# Mutating a minibinder against a bacterial MarR family DNA-binding transcriptional regulator

Target sequence: MDFLMRYINRTTRLSELYRNEKMKKYDLGGMHHTYIINICQNPGVSQDDLSQLIYVNKSNVTRQLAVLEKKGYITRKKCAADGRKLLVYPTEKAEEVYPKVVGILKDWNEIILEGLSEEEQKEMGRLLSHAMDKARAEVQDF

Starting binder sequence: SREREILRQEAEALRHAAAHYGELLREAGEEGDPDKARRILATYRRSLAFIYRFYREKLEEAR

The predicted pose of the binder on its target:
Amino acid sequence: MDFLMRYINRTTRLSELYRNEKMKKYDLGGMHHTYIINICQNPGVSQDDLSQLIYVNKSNVTRQLAVLEKKGYITRKKCAADGRKLLVYPTEKAEEVYPKVVGILKDWNEIILEGLSEEEQKEMGRLLSHAMDKARAEVQDF
Amino acid sequence: SREREILRQEAEALRHAAAHYGELLREAGEEGDPDKARRILATYRRSLAFIYRFYREKLEEAR
């Protein structure tokens, strides 16, 4: 108990190392997995709405979408009724990599849960979800 | 009202998705590529599901 956040933070950092290594062959890294997943799940999301969905500021989202567009993963189209609003669509390249990205995340979960019973794995998920909900409630109005 | 504006935005999103995926489907038809057309339709369905979910959530927040 005394080191709860220490374990969470270190596991998160190690997950970033694992994910970056596994995504190198797709020329992806950093938070790109979050972008691919959310754009493939929400084709046509605006840049502003995407910023809200993934909790990343608008200027960073704009920069990363430009990178992903240059790499051929997404396209951006102006909204006809509001020319300042950019809508984000996945390309075929993003659709092809999407299940691979999800698989990398699932493989990581299997690795860190190895040796736990099925019941322990389910309980860990419930407990972490509870903690996440409490944390969200505390900071949602900042 | 806030609800009327949200419904207007939803209609706009639906029109844009239809235009975008309609163009992609037309191009796939010209290429004679039915597998590509099927994939485009699948992505269009996801876009529609996103739009419906997103604007239903906005309507609930407006209450």
């Amino acid at each position: 108990m005394d080191f709860l956040m220490r374990y969470i933070n270190r596991t998160t950092r190690l997950s970033e190392l694992y994910r970056n290594e596994k995504m190198k062959k797709y020329d992806l890294g950093g938070m790109h997995h979050t972008y691919i997943i959310n754009i493939c799940q929400n084709p046509g999301v605006s840049q502003d709405d995407l910023s809200q969905l993934i909790y990343v500021n608008k200027s960073n989202v704009t920069r990363q979408l430009a990178v992903l567009e240059k790499k051929g993963y997404i396209t951006r189209k102006k909204c006809a009724a509001d020319g300042r609003k950019l809508l984000v669509y996945p390309t075929e390249k993003a659709e092809e990599v999407y299940p691979k990205v999800v698989g990398i995340l699932k493989d990581w979960n299997e690795i860190i849960l190895e040796g736990l019973s099925e019941e322990e794995q389910k309980e860990m998920g419930r407990l972490l979800s509870h903690a996440m909900d409490k944390a969200r409630a505390e900071v949602q109005d900042f | 009202s806030r609800e009327r504006e949200i419904l207007r935005q939803e209609a706009e999103a639906l029109r844009h998705a239809a235009a975008h995926y309609g163009e992609l489907l037309r191009e796939a038809g010209e290429e004679g590529d039915p597998d590509k057309a099927r994939r485009i339709l699948a992505t269009y369905r996801r876009s529609l599901a996103f739009i419906y979910r997103f604007y239903r959530e906005k309507l609930e927040e407006a209450r």

None of these binders was made or assayed, so every structure and outcome described here is a computed prediction.

## Ser47Ile

Ser47Ile was predicted to be severely damaging relative to the starting design, which remained the reference. On the binder's second helix, Ser47 had rested against target Pro43 and hydrogen-bonded to its backbone. With isoleucine, no reliable bound arrangement emerged. A branched side chain without a hydroxyl probably both crowded the target loop and removed the bond.

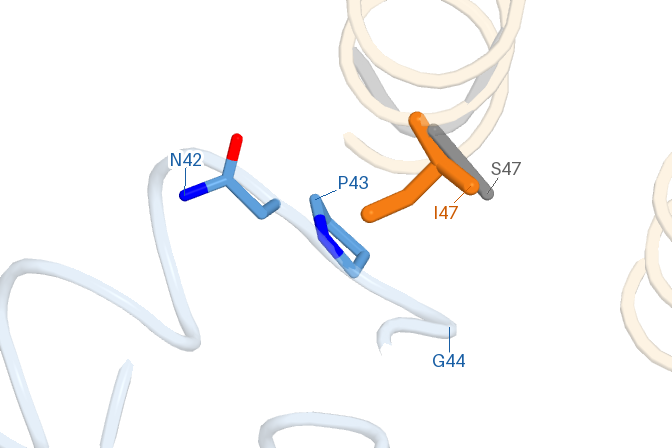
Ser47Ile overlaid on the reference pose near target Asn42, Pro43 and Gly44, with the old side chain in gray, the new one in orange and target residues in blue. Each close-up shows one of several predicted models, with close polar atoms joined by dashes; only those that persist from model to model count as bonds in the text.

## Glu12Tyr

Predicted affinity fell with Glu12Tyr. On the binder's first helix, Glu12 had contacted target Cys79 and Ala81, bonding to the Ala81 backbone. Tyrosine kept the Cys79 contact and moved its other interactions to Ala80. That exchange did not clearly explain the loss, though the rigid ring may have suited this loop less well.

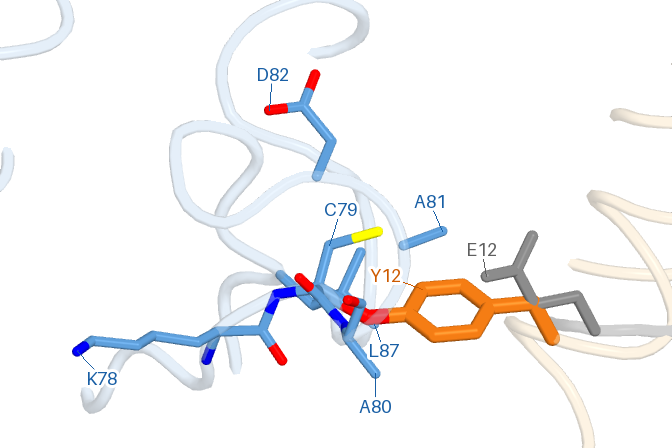
Glu12Tyr beside target Cys79, Ala80 and Ala81.

## Phe54Asn

Phe54Asn was predicted to be advantageous, and this variant became the reference. The binder's second helix had presented a nonpolar ring to the charged target residue Asp49. Asparagine offered a hydrogen bond instead, and binder Lys58, one turn along, gained a salt bridge to the same aspartate. The carboxylate was probably better served by these polar partners.

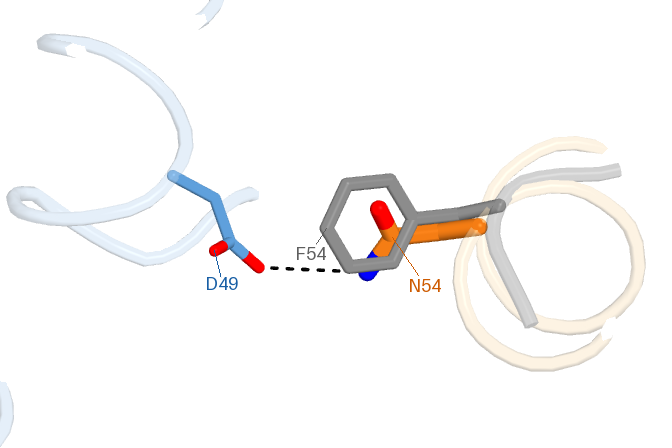
Phe54Asn next to target Asp49.

## His16Asn

The His16Asn variant was expected to be a weaker binder and was set aside. His16, on the binder's first helix, had lain against target Cys79 and Leu87 and bonded to the Ala80 backbone. Asparagine retained only the Leu87 contact, so the likely cost was giving up interactions without forming any replacement.

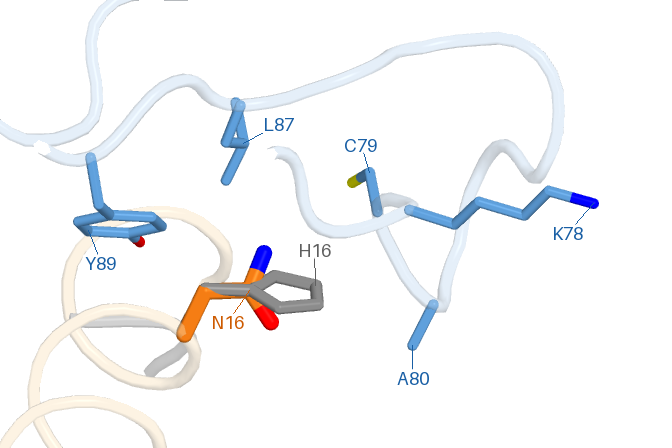
His16Asn among target Cys79, Ala80, Leu87 and Tyr89.

## Tyr55Trp

Tyr55Trp lowered predicted affinity. Tyr55, on the binder's second helix, had only grazed target Lys85, and tryptophan found no lasting partner. The hydrogen bond from neighboring binder Asn54 to target Asp49 also disappeared, suggesting that the larger ring disturbed its surroundings.

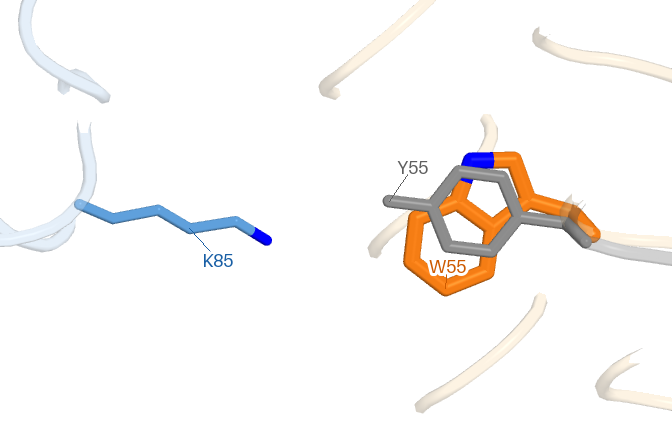
Tyr55Trp near target Lys85.

## Arg46Lys

Arg46Lys was predicted to be damaging. At this position on the binder's second helix, both residues bonded to the backbone of target Cys40, leaned on Pro43 and formed a salt bridge with Glu95. The contacts therefore left the difference unexplained. Arginine's broad guanidinium group may have bridged the backbone and the acid with better geometry than lysine's single amine.

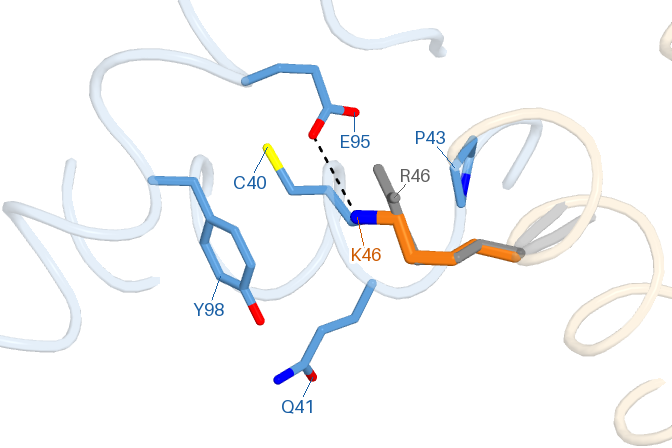
Arg46Lys with target Cys40, Pro43 and Glu95.

## Asn54Glu

With Asn54Glu, predicted affinity fell sharply. The binder's hydrogen bond to target Asp49 gave way to a close approach between negative charges, and binder Lys58 lost its salt bridge there. Repulsion was the likely cause. A new contact between binder Lys36 and target Glu92 did not compensate, and the reference kept Asn54.

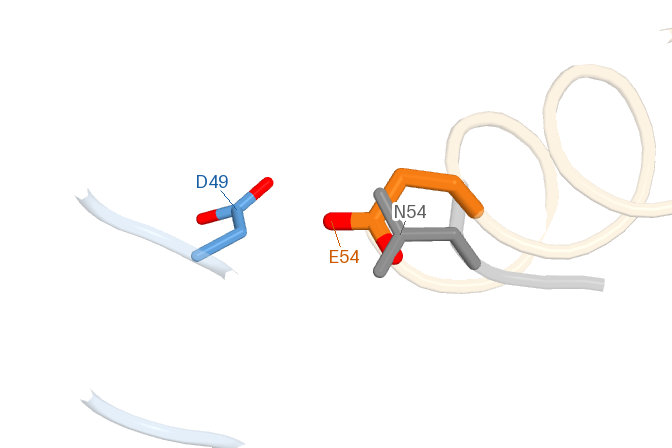
Asn54Glu next to target Asp49.

## Tyr21Phe

The Tyr21Phe variant was expected to be a stronger binder and became the reference, with Phe54Asn retained. Either ring, projecting from the binder's first helix, sat against target Tyr89, so no change of partner accounted for the gain. One possibility is that the hydroxyl had been partly shielded from water without a good hydrogen bond in return.

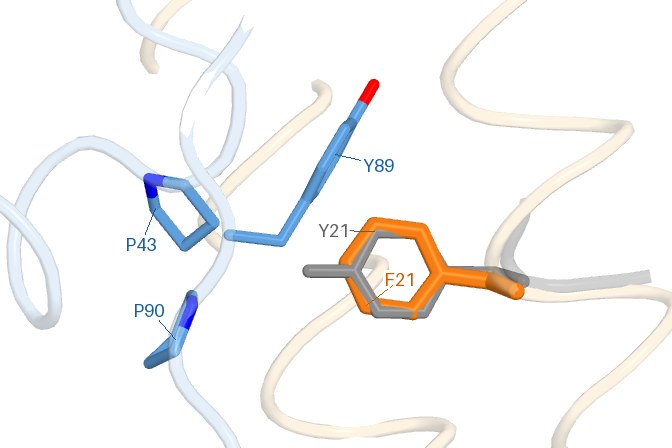
Tyr21Phe beside target Pro43, Tyr89 and Pro90.

## Gln9Glu

Gln9Glu was predicted to be tolerated, with essentially no change, and was not carried forward. Gln9, on the binder's first helix, had no persistent target contact, whereas glutamate formed a salt bridge with target Lys85. Charge pairs at an interface's edge often add little, because water already solvates both partners well, and that may have applied here.

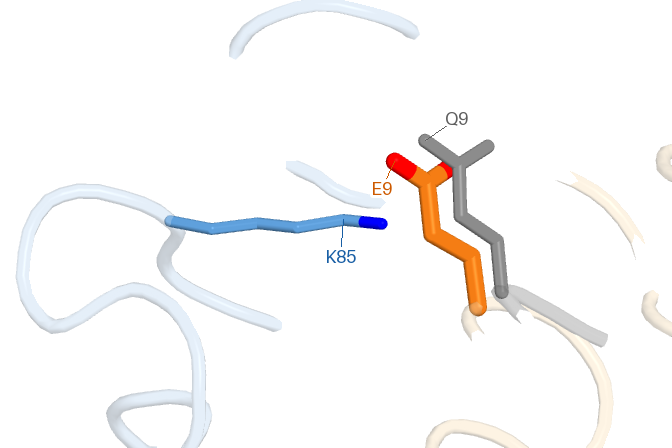
Gln9Glu near target Lys85.

## Ala17Met

Ala17Met was predicted to be highly damaging. The small alanine on the binder's first helix had just brushed target Tyr89, and the methionine variant could not be placed on the target with confidence. There was probably too little room for a long side chain, despite the lightness of the original contact.

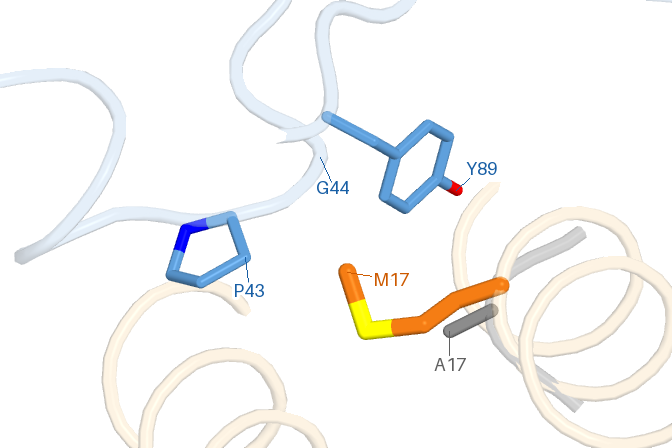
Ala17Met overlaid on the reference pose near target Pro43, Gly44 and Tyr89.

## Ala17Ile

Ala17Ile also brought a steep fall in predicted affinity, leaving no dependable model of the complex. Isoleucine is shorter than methionine but branches close to the backbone. That both shapes fared so poorly suggested that the binder needed a small residue where its helix passed target Tyr89.

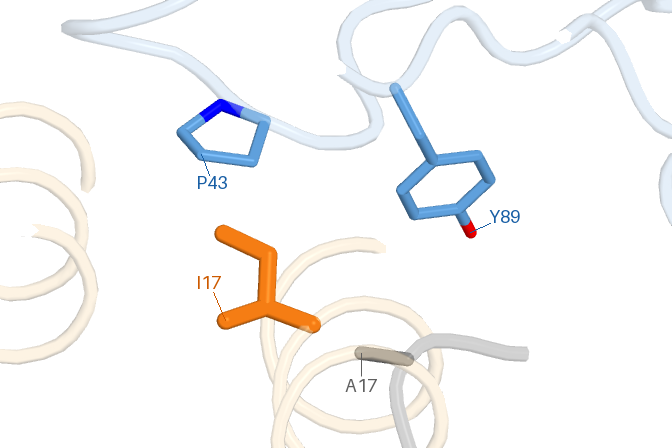
Ala17Ile with target Pro43 and Tyr89.

## Lys58Leu

The Lys58Leu variant was expected to be a much weaker binder. Leucine, near the end of the binder's second helix, could not replace the salt bridge to target Asp49, and binder Asn54 lost its hydrogen bond to that residue too. Binder Thr43 picked up a contact with target Pro90, which did not offset this. The joint loss suggested that Lys58 and Asn54 supported each other around the aspartate.

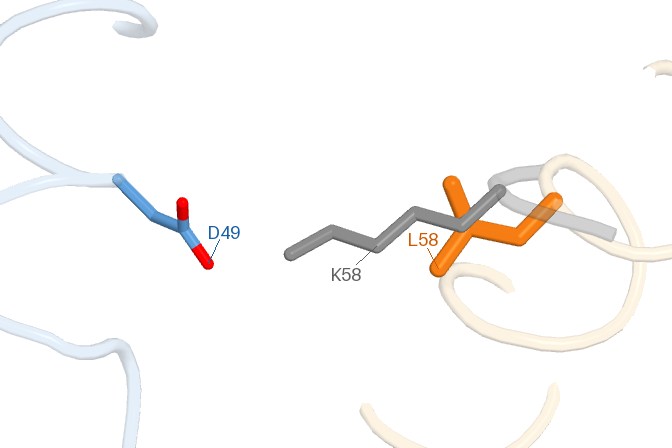
Lys58Leu near target Asp49.

## His16Ser

Predicted affinity rose with His16Ser, which joined Phe54Asn and Tyr21Phe in the reference. Serine gave up the histidine's contacts with target Cys79, Ala80 and Leu87 and hydrogen-bonded to Tyr89 instead. The backbone of binder Ala17 also bonded to Tyr89, while binder Glu12 settled against target Ala80 and binder His20 against target Lys77. Unlike asparagine, serine found a new partner, and it may have let the first helix seat more closely.

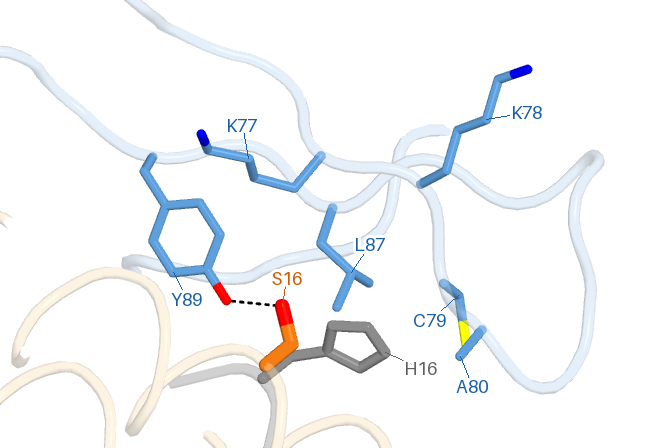
His16Ser among target Lys77, Cys79, Ala80, Leu87 and Tyr89.

## Ser16Asp

Ser16Asp left predicted affinity about level, so serine stayed. Aspartate traded the bond to target Tyr89 for contacts with Cys79 and Leu87 and a bond to the Ala80 backbone. Binder His20 gained a hydrogen bond to target Lys77, but binder Glu12 lost its Cys79 contact and Ala80 bond, and binder Ala17 its bond to Tyr89. The two networks appeared to be of similar worth.

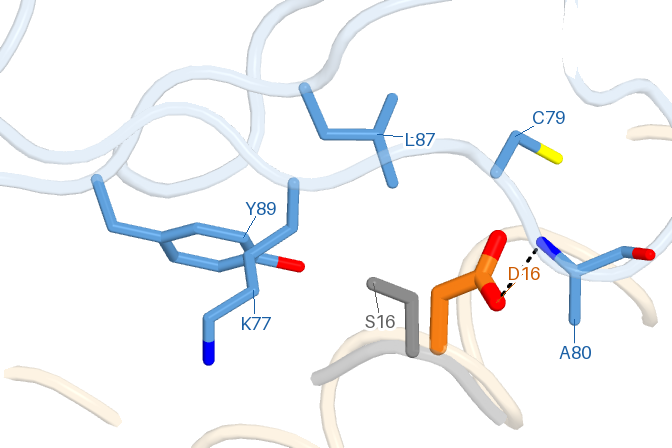
Ser16Asp among target Lys77, Cys79, Ala80, Leu87 and Tyr89.

## Arg46Met

Arg46Met was predicted to be very damaging, and no convincing binding mode was found. Methionine preserved much of the binder side chain's length but could supply neither the hydrogen bond to target Cys40 nor the salt bridge to Glu95. Taken with the milder loss for lysine, this suggested that positive charge mattered here and that arginine delivered it best.

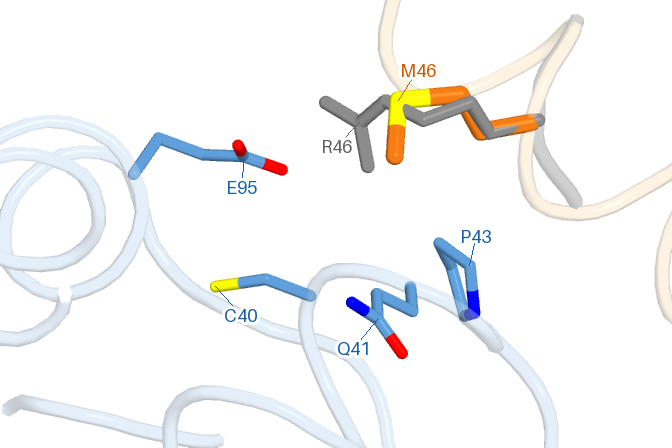
Arg46Met overlaid on the reference pose near target Cys40, Pro43 and Glu95.

## Phe50Ala

Phe50Ala cut predicted affinity drastically. The ring on the binder's second helix had covered target Asn42, Gly44 and Val45, whereas alanine touched only Pro43, and the binder shifted. Binder His20, Arg39 and Thr43 made new contacts with target Thr75, Glu92 and Thr91, respectively, while binder Glu12 lost its hold on Cys79 and Ala80. The broad aromatic surface seemed to help position the whole binder.

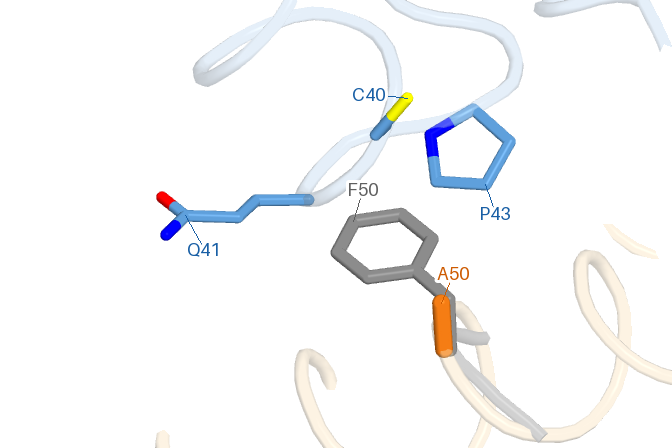
Phe50Ala near target Cys40, Gln41 and Pro43, with the previous binder overlaid on the new pose.

## Arg39Leu

The Arg39Leu variant was expected to bind far more weakly. Arg39, early in the binder's second helix, had formed a salt bridge with target Glu92, and with leucine the binder's placement became uncertain. A shorter, nonpolar residue could not pair with the acid, which probably removed an important anchor.

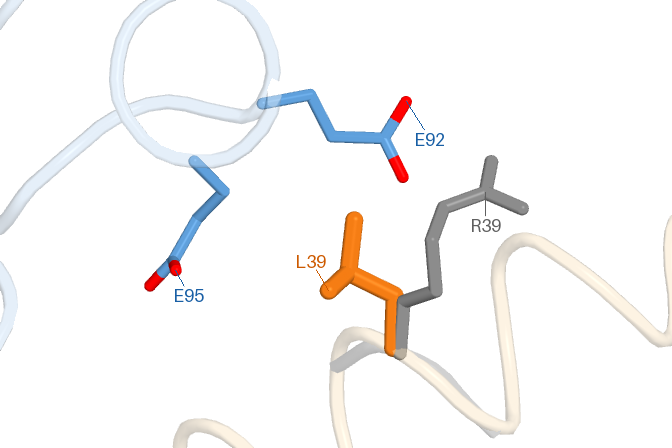
Arg39Leu overlaid on the reference pose near target Glu92 and Glu95.

## Tyr55Trp alongside Phe21 and Ser16

Tyr55Trp, repeated on the updated reference, was again predicted to be damaging. This time both rings skimmed target Lys85, and the losses appeared on the other helix: binder Ser16 no longer bonded to target Tyr89, and binder His20 no longer rested on target Lys77. In both backgrounds, the extra bulk seemed to act indirectly by unsettling other contacts.

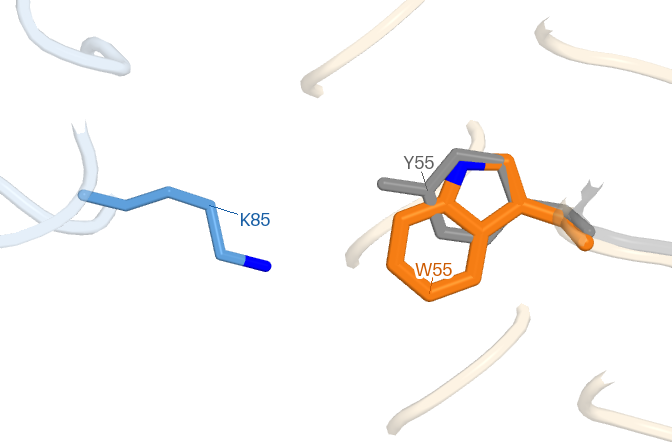
Tyr55Trp beside target Lys85.

## Lys36Tyr

Predicted affinity declined with Lys36Tyr. Near the start of the binder's second helix, lysine had made only glancing contact with target Glu92, and tyrosine lay against it more fully. However, binder Glu12 lost its interactions with target Ala80, and binder His20 its contact with target Lys77. Those losses, perhaps with the removal of a positive charge near an acid, appeared to outweigh the local gain.

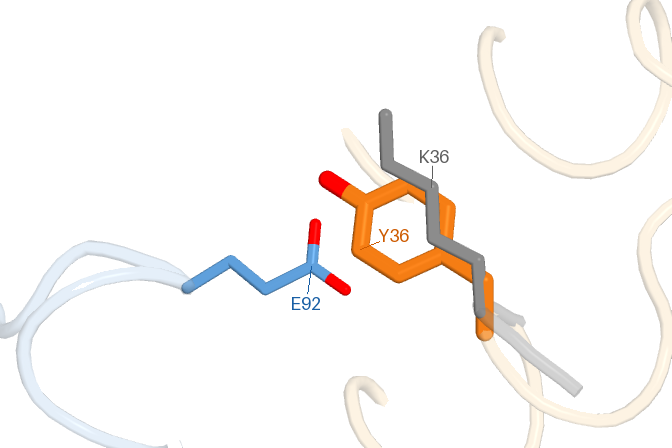
Lys36Tyr next to target Glu92.

## The final design

The best design combined His16Ser, Tyr21Phe and Phe54Asn. It was expected to be a much stronger binder than the starting design, and its interface was modelled with confidence.

Final binder sequence: SREREILRQEAEALRSAAAHFGELLREAGEEGDPDKARRILATYRRSLAFIYRNYREKLEEAR

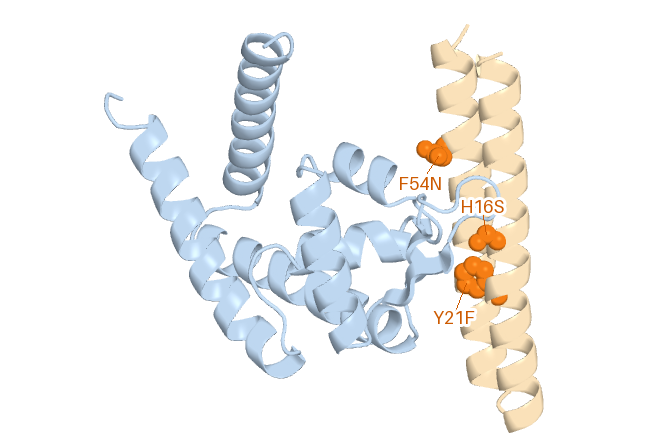
The final complex, with the target in pale blue, the binder in pale orange and the His16Ser, Tyr21Phe and Phe54Asn side chains as orange spheres.

## What the predictions favored

On the binder's second helix, the predictions favored a close fit to the target loop from Asn42 to Val45, with a small hydrogen-bonding serine at 47 and a broad phenylalanine at 50. Binder Thr43 and Arg53 added hydrogen bonds to target Glu95 and Asn42, though neither was varied. The target's acids were best met by positive or hydrogen-donating binder residues: Arg39 for Glu92, Arg46 for Glu95, and Asn54 with Lys58 for Asp49.

On the first helix, the favored arrangement centered on target Tyr89, surrounded by binder Ser16, a small Ala17, His20 and the nonpolar ring of Phe21. Aspartate did about as well as serine at 16 through different contacts, and glutamate was preferred to tyrosine at 12, beside the target loop from Cys79 to Ala81.

The predictions argued most strongly against bulk at binder positions 17 and 47, losing the ring at 50, an acid at 54, and nonpolar replacements at 39, 46 and 58. Asparagine at 16, lysine at 46, tyrosine at 36 and tryptophan at 55 carried smaller predicted penalties and were also best avoided.